The target is an OmpR/PhoB-type domain-containing protein from Vibrionaceae, possibly just one domain of it. The site covers a helical surface and neighbouring strands and loops, and the binder is an antibody Fv. All structures and outcomes here are computed predictions, not assay results.

Target: MKITLHHASLRLSIEGCSAIKPIQLTLSEFLVLEELLAHQGEHLTKHHLLKTGWPNSYVCDNALNMVIMSLRKKLLMLGGWIEISTIYRVGYSLHKN

Starting antibody: VH: QVQLQESGPGLVKPSETLSLTCTVSGFLSDSDEWHWVRQAPGKGLEWLGVIDLKGNTEYNTPFTSRLTISVDTSKNQFSLKLSSVTAADTAVYYCARQLFSVMDHWGQGTLVTVSS VL: EIVLTQSPDFQSVTPKEKVTITCRASQSVGFILHWYQQKPDQSPKLLIKHVAVLMSGIPSRFSGSGSGTDFTLTINSLEAEDAATYYCQQIYSYPWTFGQGTKLEIK

Here is the predicted structure of the unmutated complex.
Amino acid sequence: MKITLHHASLRLSIEGCSAIKPIQLTLSEFLVLEELLAHQGEHLTKHHLLKTGWPNSYVCDNALNMVIMSLRKKLLMLGGWIEISTIYRVGYSLHKN
Amino acid sequence: QVQLQESGPGLVKPSETLSLTCTVSGFLSDSDEWHWVRQAPGKGLEWLGVIDLKGNTEYNTPFTSRLTISVDTSKNQFSLKLSSVTAADTAVYYCARQLFSVMDHWGQGTLVTVSS
Amino acid sequence: EIVLTQSPDFQSVTPKEKVTITCRASQSVGFILHWYQQKPDQSPKLLIKHVAVLMSGIPSRFSGSGSGTDFTLTINSLEAEDAATYYCQQIYSYPWTFGQGTKLEIK
Repeated sequence: MKITLHHASLRLSIEGCSAIKPIQLTLSEFLVLEELLAHQGEHLTKHHLLKTGWPNSYVCDNALNMVIMSLRKKLLMLGGWIEISTIYRVGYSLHKN
Repeated sequence: QVQLQESGPGLVKPSETLSLTCTVSGFLSDSDEWHWVRQAPGKGLEWLGVIDLKGNTEYNTPFTSRLTISVDTSKNQFSLKLSSVTAADTAVYYCARQLFSVMDHWGQGTLVTVSS
Repeated sequence: EIVLTQSPDFQSVTPKEKVTITCRASQSVGFILHWYQQKPDQSPKLLIKHVAVLMSGIPSRFSGSGSGTDFTLTINSLEAEDAATYYCQQIYSYPWTFGQGTKLEIK
């Protein structure tokens, strides 16, 4: 099962299991998800993810929380094959189910 | 951690086929895509092409008739063949891994000289 | 094919100066542009992905900015170890292309 991030269109798709069409991402969602996918299974800090998703901006933790909530919803719409876990007092991790 | 190593002959005669292998230490991911990039002495980087685990390729336009990239997942290897070489194909050849949108790991490069 | 044109081709600089390297694309690449550093006899090293996201271990004196067709790599206080050739790369569409490179030397 191949996970594809379409960087020109900011879309997420999963090949091989779904008739579900690719899902649109915002820029910050794309950047955060790409980082989580590239570090699958690792615990990434909130600070790390904030710098990744908003590299030229100063945003509060709530911006990341909202992006994570949105990503969780979108990943469920693709069938729930990928899950983002909260790592209390650290940040987030991504796993394939 | 992922490491890549290029191997192959350092000297190739004009009109023959240049053949290189990149060996990957570590696991293969369905999301990995593997690139060849070259750099002629004193010149810039030139992207040659890419292959994924299914064997789908994209080649840079000048090389579409001469370049073949292939993958052998059982050996964790991908290969380059460039036919009908000339002195203009003398370069350091690099292999690199792309994970999603990032070419994050590069081999050390291997110099291939095309000379009689 | 998307052509990337860097400026300048070459710059001789004094340590602690601010250095700016530009990359101009022949058509929009959005934010899908990377910066590499290559020291003599070494493979390229990814410094910055997606215009502005520093890779792990890259000093904070490096920064990137821009969007669309005009991009900038900045080194705020040049160190001697930053002497290298710098390349921009677009991955917006195939074929992937690199800029021609900018060589920085230390005075």

Numbering is sequential along each chain and follows no antibody scheme. Binder residues are marked heavy or light, and unmarked residues are the target's.

Q: Does light I91A enhance binding?

A: No, it greatly reduces predicted binding. Light Ile91, in CDR-L3, makes a backbone hydrogen bond to His7, and with alanine no reliable complex is modelled. Alanine has the same backbone, so the larger side chain may hold the loop in position. The starting antibody stays the reference, the best design so far.

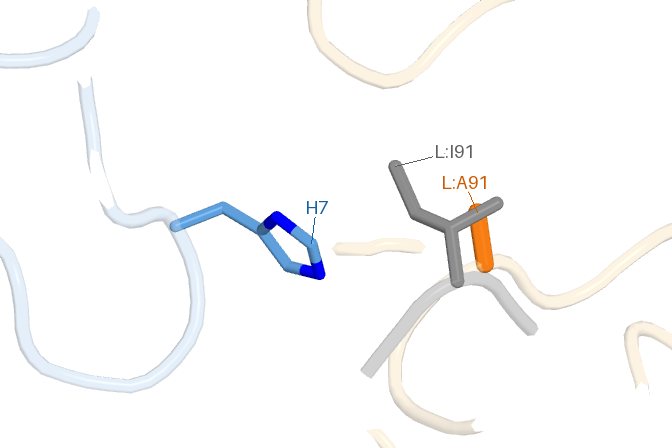
Light I91A is shown beside His7, with the old side chain gray, the new one orange and the target blue. Throughout, dashed lines are the polar contacts of just the one model drawn; only those that persist from model to model count as bonds in the text.

Q: Is there any binding benefit from heavy D30E?

A: Yes, a predicted benefit. Heavy Asp30, in CDR-H1, rests against Lys2, whereas the longer glutamate only grazes Met1 and Lys2. Elsewhere, heavy Ser101 gains packing against His7, so the benefit may come from a subtle resettling of the interface. This design becomes the reference.

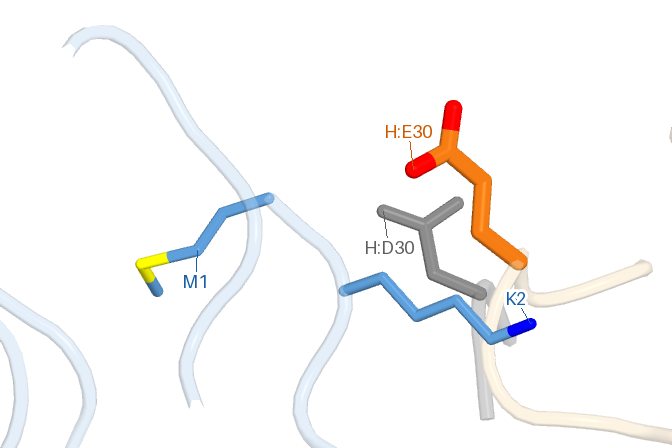
Heavy D30E is shown with Met1 and Lys2.

Q: Should we prioritize heavy S31D when choosing binders to make?

A: Yes, predicted binding rises. Heavy Ser31, in CDR-H1, hydrogen-bonds to the backbone of Ile3, while aspartate forms a salt bridge with Lys96. Light His50 gains contact with Phe30, and heavy Phe100 loses Ile3. The new charge pair plausibly outweighs the losses, and the substitution is kept.

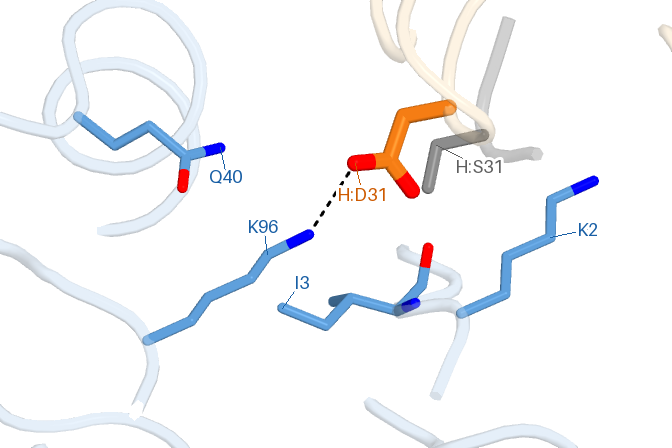
Heavy S31D is shown with Lys2, Ile3, Gln40 and Lys96.

Q: Should we worry about combining heavy L99Y and V102A with light V53G and Y92F?

A: Yes, binding is predicted to worsen sharply. In the reference, heavy Leu99 and Val102 of CDR-H3 respectively meet Ala38 and graze Glu34. Light Val53 lies against Thr52 and Pro55, and light Tyr92 against Ala8. The new design cannot be placed with confidence, so no single substitution can be blamed, and none is kept.

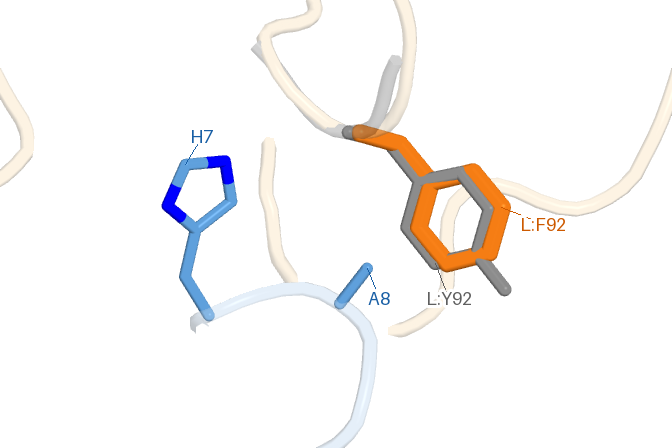
Light Y92F is overlaid on the reference pose beside His7 and Ala8.

Q: Would you expect heavy E30T, E33Y and L99G with light A52G to destabilise the complex?

A: Yes, the predicted destabilisation is large. Beforehand, heavy Glu30 and Glu33 both brush Lys2, heavy Leu99 meets Ala38, and light Ala52 meets Pro55. Afterwards there is no dependable pose. Two glycines could remove packing and loosen the loops, but their effect is not isolated. The reference stands.

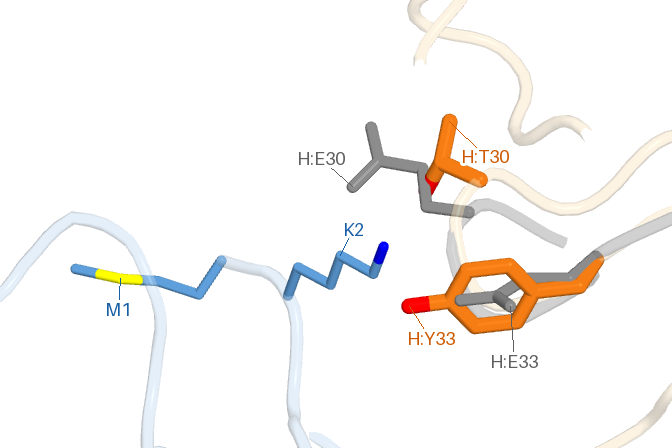
Heavy E30T and E33Y are overlaid on the reference pose near Met1 and Lys2.

Q: If you tried heavy E30D, D52G and K54L with light I91M, what would you anticipate?

A: A large predicted decline. Heavy Asp30 still brushes Lys2, but in CDR-H2, heavy Gly52 loses a faint Lys2 contact and heavy Leu54 gives up the salt bridge to Glu15. Light Met91 only skims His7, where isoleucine both packs and hydrogen-bonds, and light His50 leaves Phe30. The lost polar anchors are plausible causes, and we keep the reference.

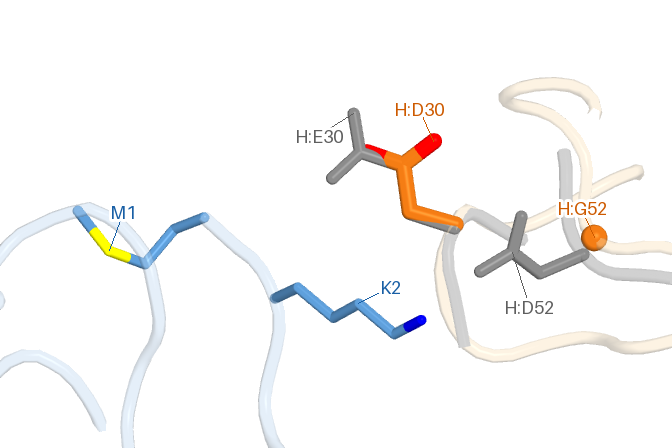
Heavy E30D and D52G are shown with Met1 and Lys2.

Q: Does heavy F100I enhance binding?

A: No, predicted binding is reduced. Both side chains at this CDR-H3 position contact Leu5, Glu34, Leu37 and Ala38. With isoleucine, light Lys49 gains a salt bridge to Glu34 and light Val53 reaches Leu31, but heavy Ser101 loses its backbone hydrogen bond to Glu34. The aromatic ring may seat the loop better, and it stays.

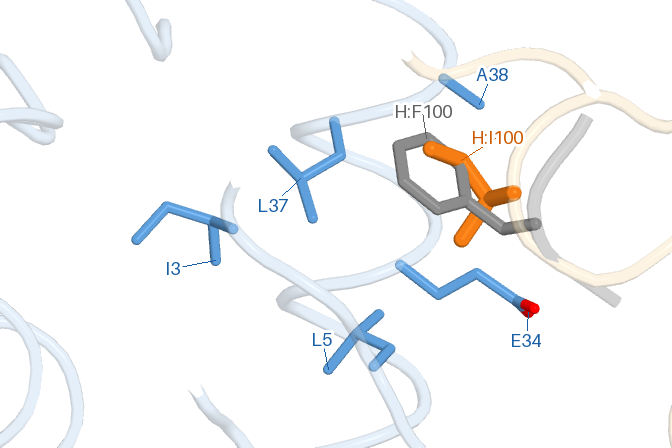
Heavy F100I is shown among Ile3, Leu5, Glu34, Leu37 and Ala38.

Q: Any binding benefit from light I32L?

A: None, it is a predicted liability. Light Ile32, in CDR-L1, leans on His7, and leucine reaches Ala8 as well. Heavy Glu30 gains a backbone hydrogen bond to Lys2, but light Tyr92 loses Ala8 and light His50 loses Phe30. Leucine's different branching may displace its neighbours, and it is not kept.

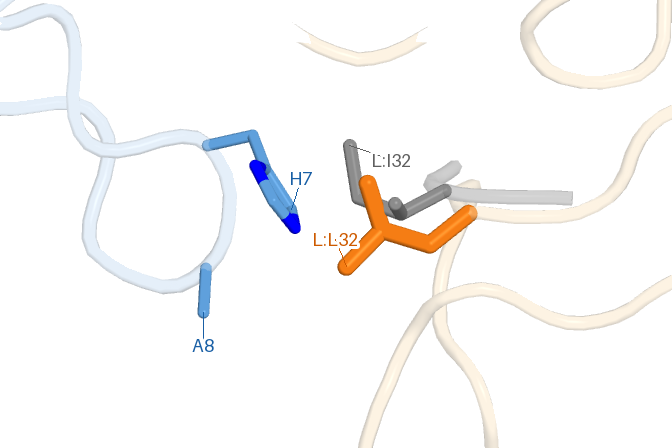
Light I32L is shown with His7 and Ala8.

Q: Should we prioritize a design with heavy L28I, D31N, E33Y and L53R?

A: There is no particular reason to, as predicted binding is about unchanged. Heavy positions 28 and 53 make no lasting target contact before or after. Heavy Asn31 loses the Lys96 salt bridge and only grazes Lys2 and Ile3, while heavy Tyr33 turns a faint Lys2 contact into a hydrogen bond. Light His50 also loses Phe30. Gains and losses may cancel, and the reference remains.

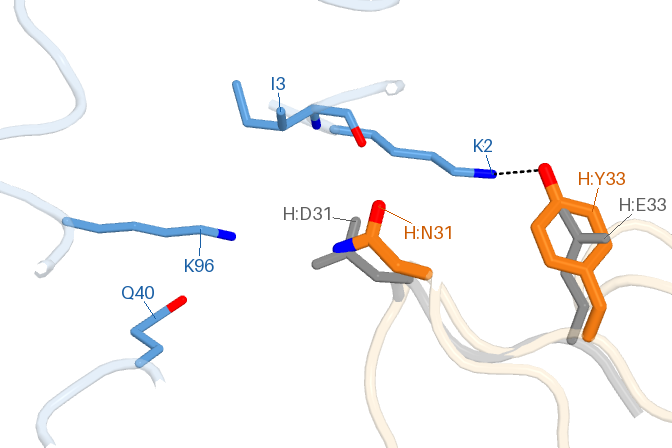
Heavy D31N and E33Y are shown with Lys2, Ile3, Gln40 and Lys96.

Q: Should we worry about what light I32S does to binding?

A: No, it is predicted to enhance it. Isoleucine offers His7 only a nonpolar surface, whereas serine hydrogen-bonds to it. Light Lys49 also gains a salt bridge with Glu34, and light Val53 gains Leu31. Taken with the leucine result, this suggests that the histidine suits a small polar neighbour here. Serine joins the reference.

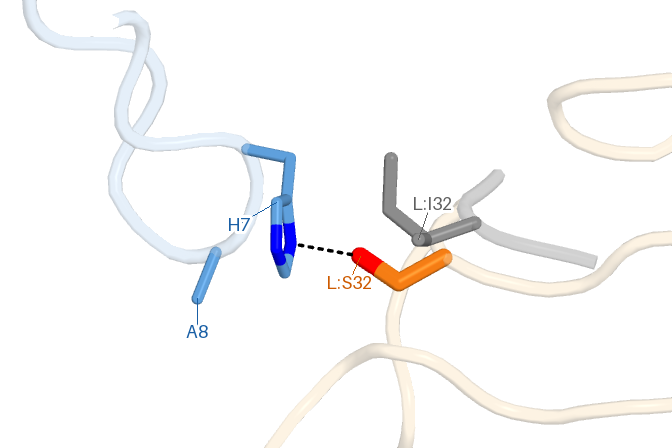
Light I32S is shown with His7 and Ala8.

Q: Would you expect heavy S101G with light K49T, V53Y and I91T to destabilise the complex?

A: Yes, severely, by prediction. In the reference, heavy Ser101 hydrogen-bonds to Glu34, and light Lys49, in the framework, pairs with Glu34 and Glu35. Light Val53 covers Leu31, Thr52 and Pro55, while light Ile91 holds His7. Changing them together leaves no trustworthy pose, and their shares cannot be separated. Nothing is carried forward.

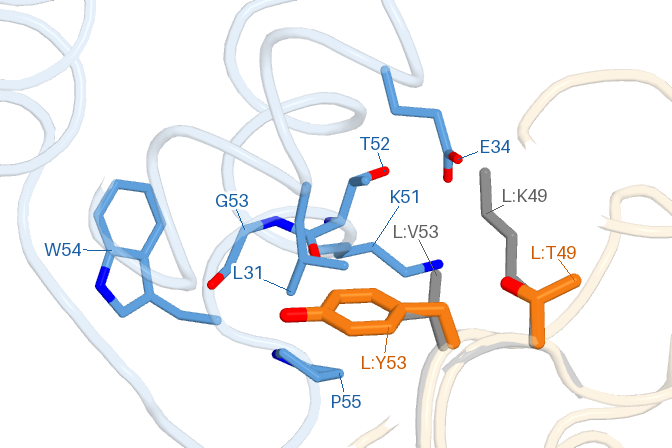
Light V53Y and K49T are overlaid on the reference pose near Leu31, Glu34, Thr52 and Pro55.

Q: What would you anticipate from heavy E30W, K54S and S101R with light V53S?

A: A steep predicted decline. The original residues, in that order, brush Met1 and Lys2, pair with Glu15, hydrogen-bond to Glu34, and cover the patch around Thr52. No convincing complex emerges with the replacements. Arginine may be too bulky for serine's place despite the nearby acid, but this is not tested alone. The reference holds.

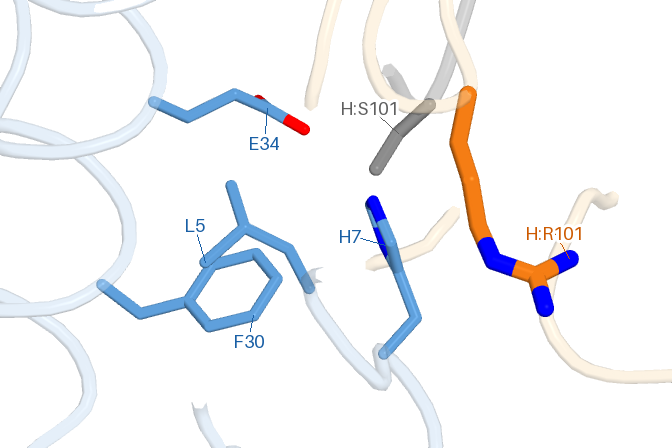
Heavy S101R is shown with Leu5, His7, Phe30 and Glu34.

Q: Does light A52T enhance binding?

A: No, predicted binding drops greatly. Light Ala52, in CDR-L2, sits against Pro55, and threonine keeps that contact while adding Asn56. The contacts do not explain the drop, though a branched, polar side chain might fit poorly against this target loop. Alanine stays.

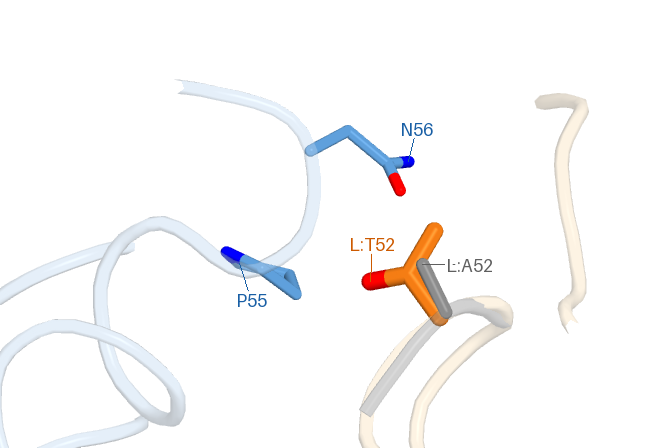
Light A52T is shown with Pro55 and Asn56.

Q: Is there any binding benefit from heavy K54F?

A: None, the prediction marks it as a liability. Heavy Lys54 forms a salt bridge with Glu15, while the uncharged phenylalanine merely skims Lys2. This lone substitution supports the inference that the charge pair matters, and lysine is retained.

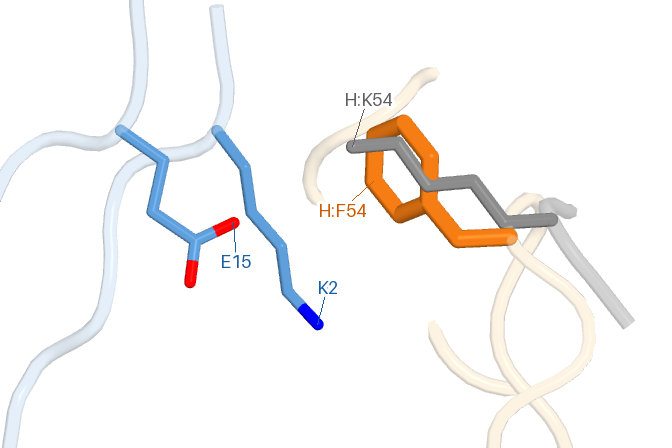
Heavy K54F is shown with Lys2 and Glu15.

Q: Should we prioritize light H50Y?

A: No, predicted binding falls. Light His50, in CDR-L2, contacts Phe30 and Leu31 and hydrogen-bonds to Glu34. Tyrosine does all this and also presses on Glu34, and heavy Asp31 gains a hydrogen bond to the Ile3 backbone. However, heavy Ser101 loses its hydrogen bonds to Glu34, and heavy Phe100 loses Ala38. The larger ring may crowd CDR-H3, and histidine stays.

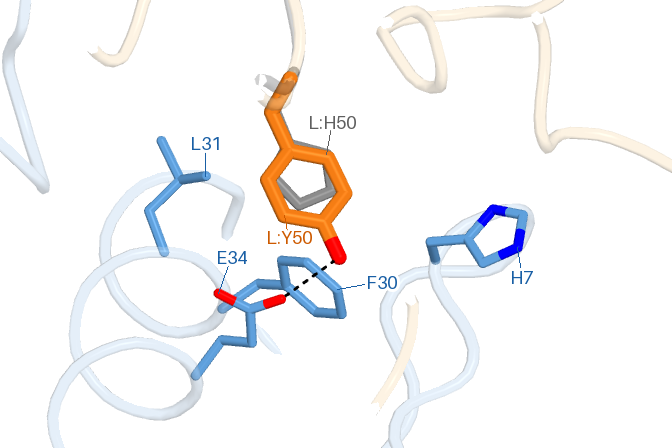
Light H50Y is shown with His7, Phe30, Leu31 and Glu34.

Q: Should we worry about light V53M?

A: Yes, binding is predicted to be far worse. Valine at this CDR-L2 position meets Leu31, Thr52 and Pro55, while methionine meets Glu35 and Thr52. Heavy Asp31 gains a hydrogen bond to the Ile3 backbone, but light His50 loses Phe30 and light Gly64 loses its backbone hydrogen bond to Asn56. Compact valine seems to fit better, and it is retained.

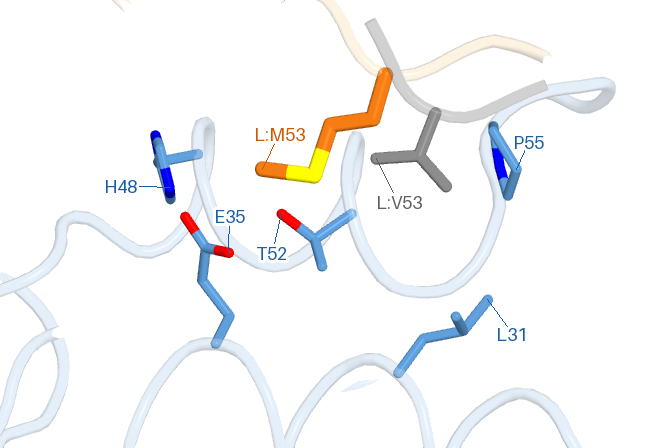
Light V53M is shown with Leu31, Glu35, His48, Thr52 and Pro55.

Q: Would you expect heavy L28M, D32E and N56K with light F31H to destabilise the complex?

A: No, the complex is predicted to be stabilised. None of these heavy positions steadily touches the target before or after, and light His31, in CDR-L1, rests on Leu27 as phenylalanine does. The contacts do not explain the gain, and no single substitution earns the credit. All four enter the reference.

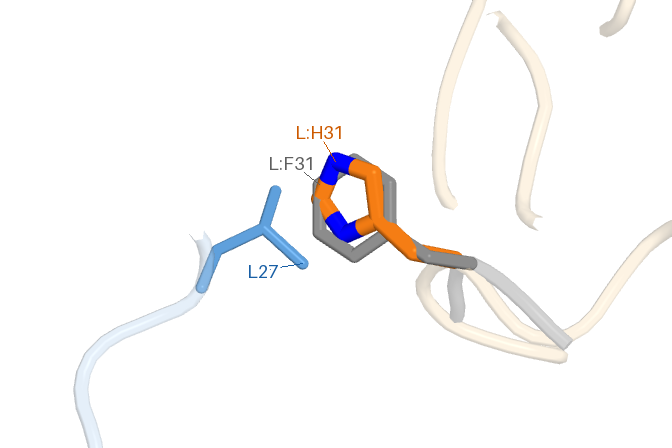
Light F31H is shown with Leu27.

Q: If you tried light I91L, what would you anticipate?

A: Essentially no change in predicted binding. Leucine preserves both the backbone hydrogen bond and the packing with His7. Set against alanine, this suggests that hydrophobic bulk matters here more than the exact branching. The reference keeps isoleucine.

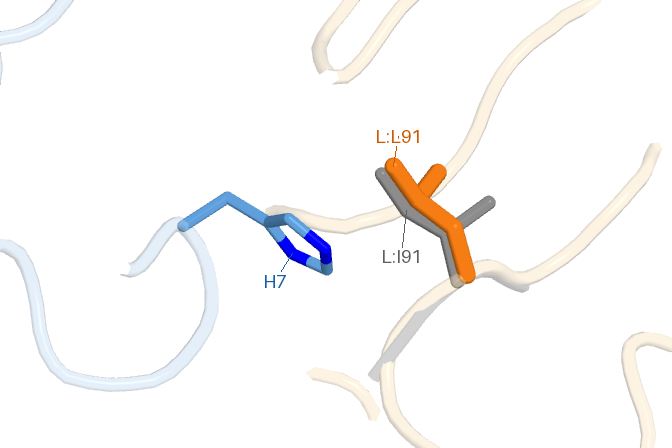
Light I91L is shown with His7.

The best design overall carries heavy L28M, D30E, S31D, D32E and N56K with light F31H and I32S. It is predicted to bind far better than the starting antibody, through a confidently modelled interface.

Final antibody: VH: QVQLQESGPGLVKPSETLSLTCTVSGFMSEDEEWHWVRQAPGKGLEWLGVIDLKGKTEYNTPFTSRLTISVDTSKNQFSLKLSSVTAADTAVYYCARQLFSVMDHWGQGTLVTVSS VL: EIVLTQSPDFQSVTPKEKVTITCRASQSVGHSLHWYQQKPDQSPKLLIKHVAVLMSGIPSRFSGSGSGTDFTLTINSLEAEDAATYYCQQIYSYPWTFGQGTKLEIK

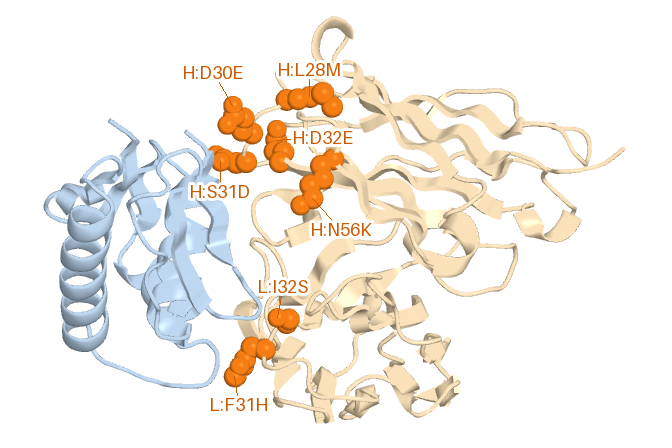
The whole final complex is shown with the target pale blue, the binder pale orange and the side chains that differ from the start as orange spheres.

What, then, does this target want from a binder? The predictions favor hydrogen bonds to Glu34 from heavy Ser101 and light His50, beside an aromatic heavy Phe100 on Leu5, Leu37 and Ala38. At His7 they favor a small polar residue at light 32 and isoleucine or leucine at light 91. Against Pro55 they favor compact nonpolar side chains, light Ala52 and light Val53. Complementary charges complete the interface, pairing heavy Asp31 with Lys96, heavy Lys54 with Glu15, and light Lys49 with Glu35.

The predictions argue against enlarging light 50, 52 or 53, shrinking light 91 to alanine, replacing the ring at heavy 100 with isoleucine, or removing the charge at heavy 54. They also disfavor replacing several established contact residues at once.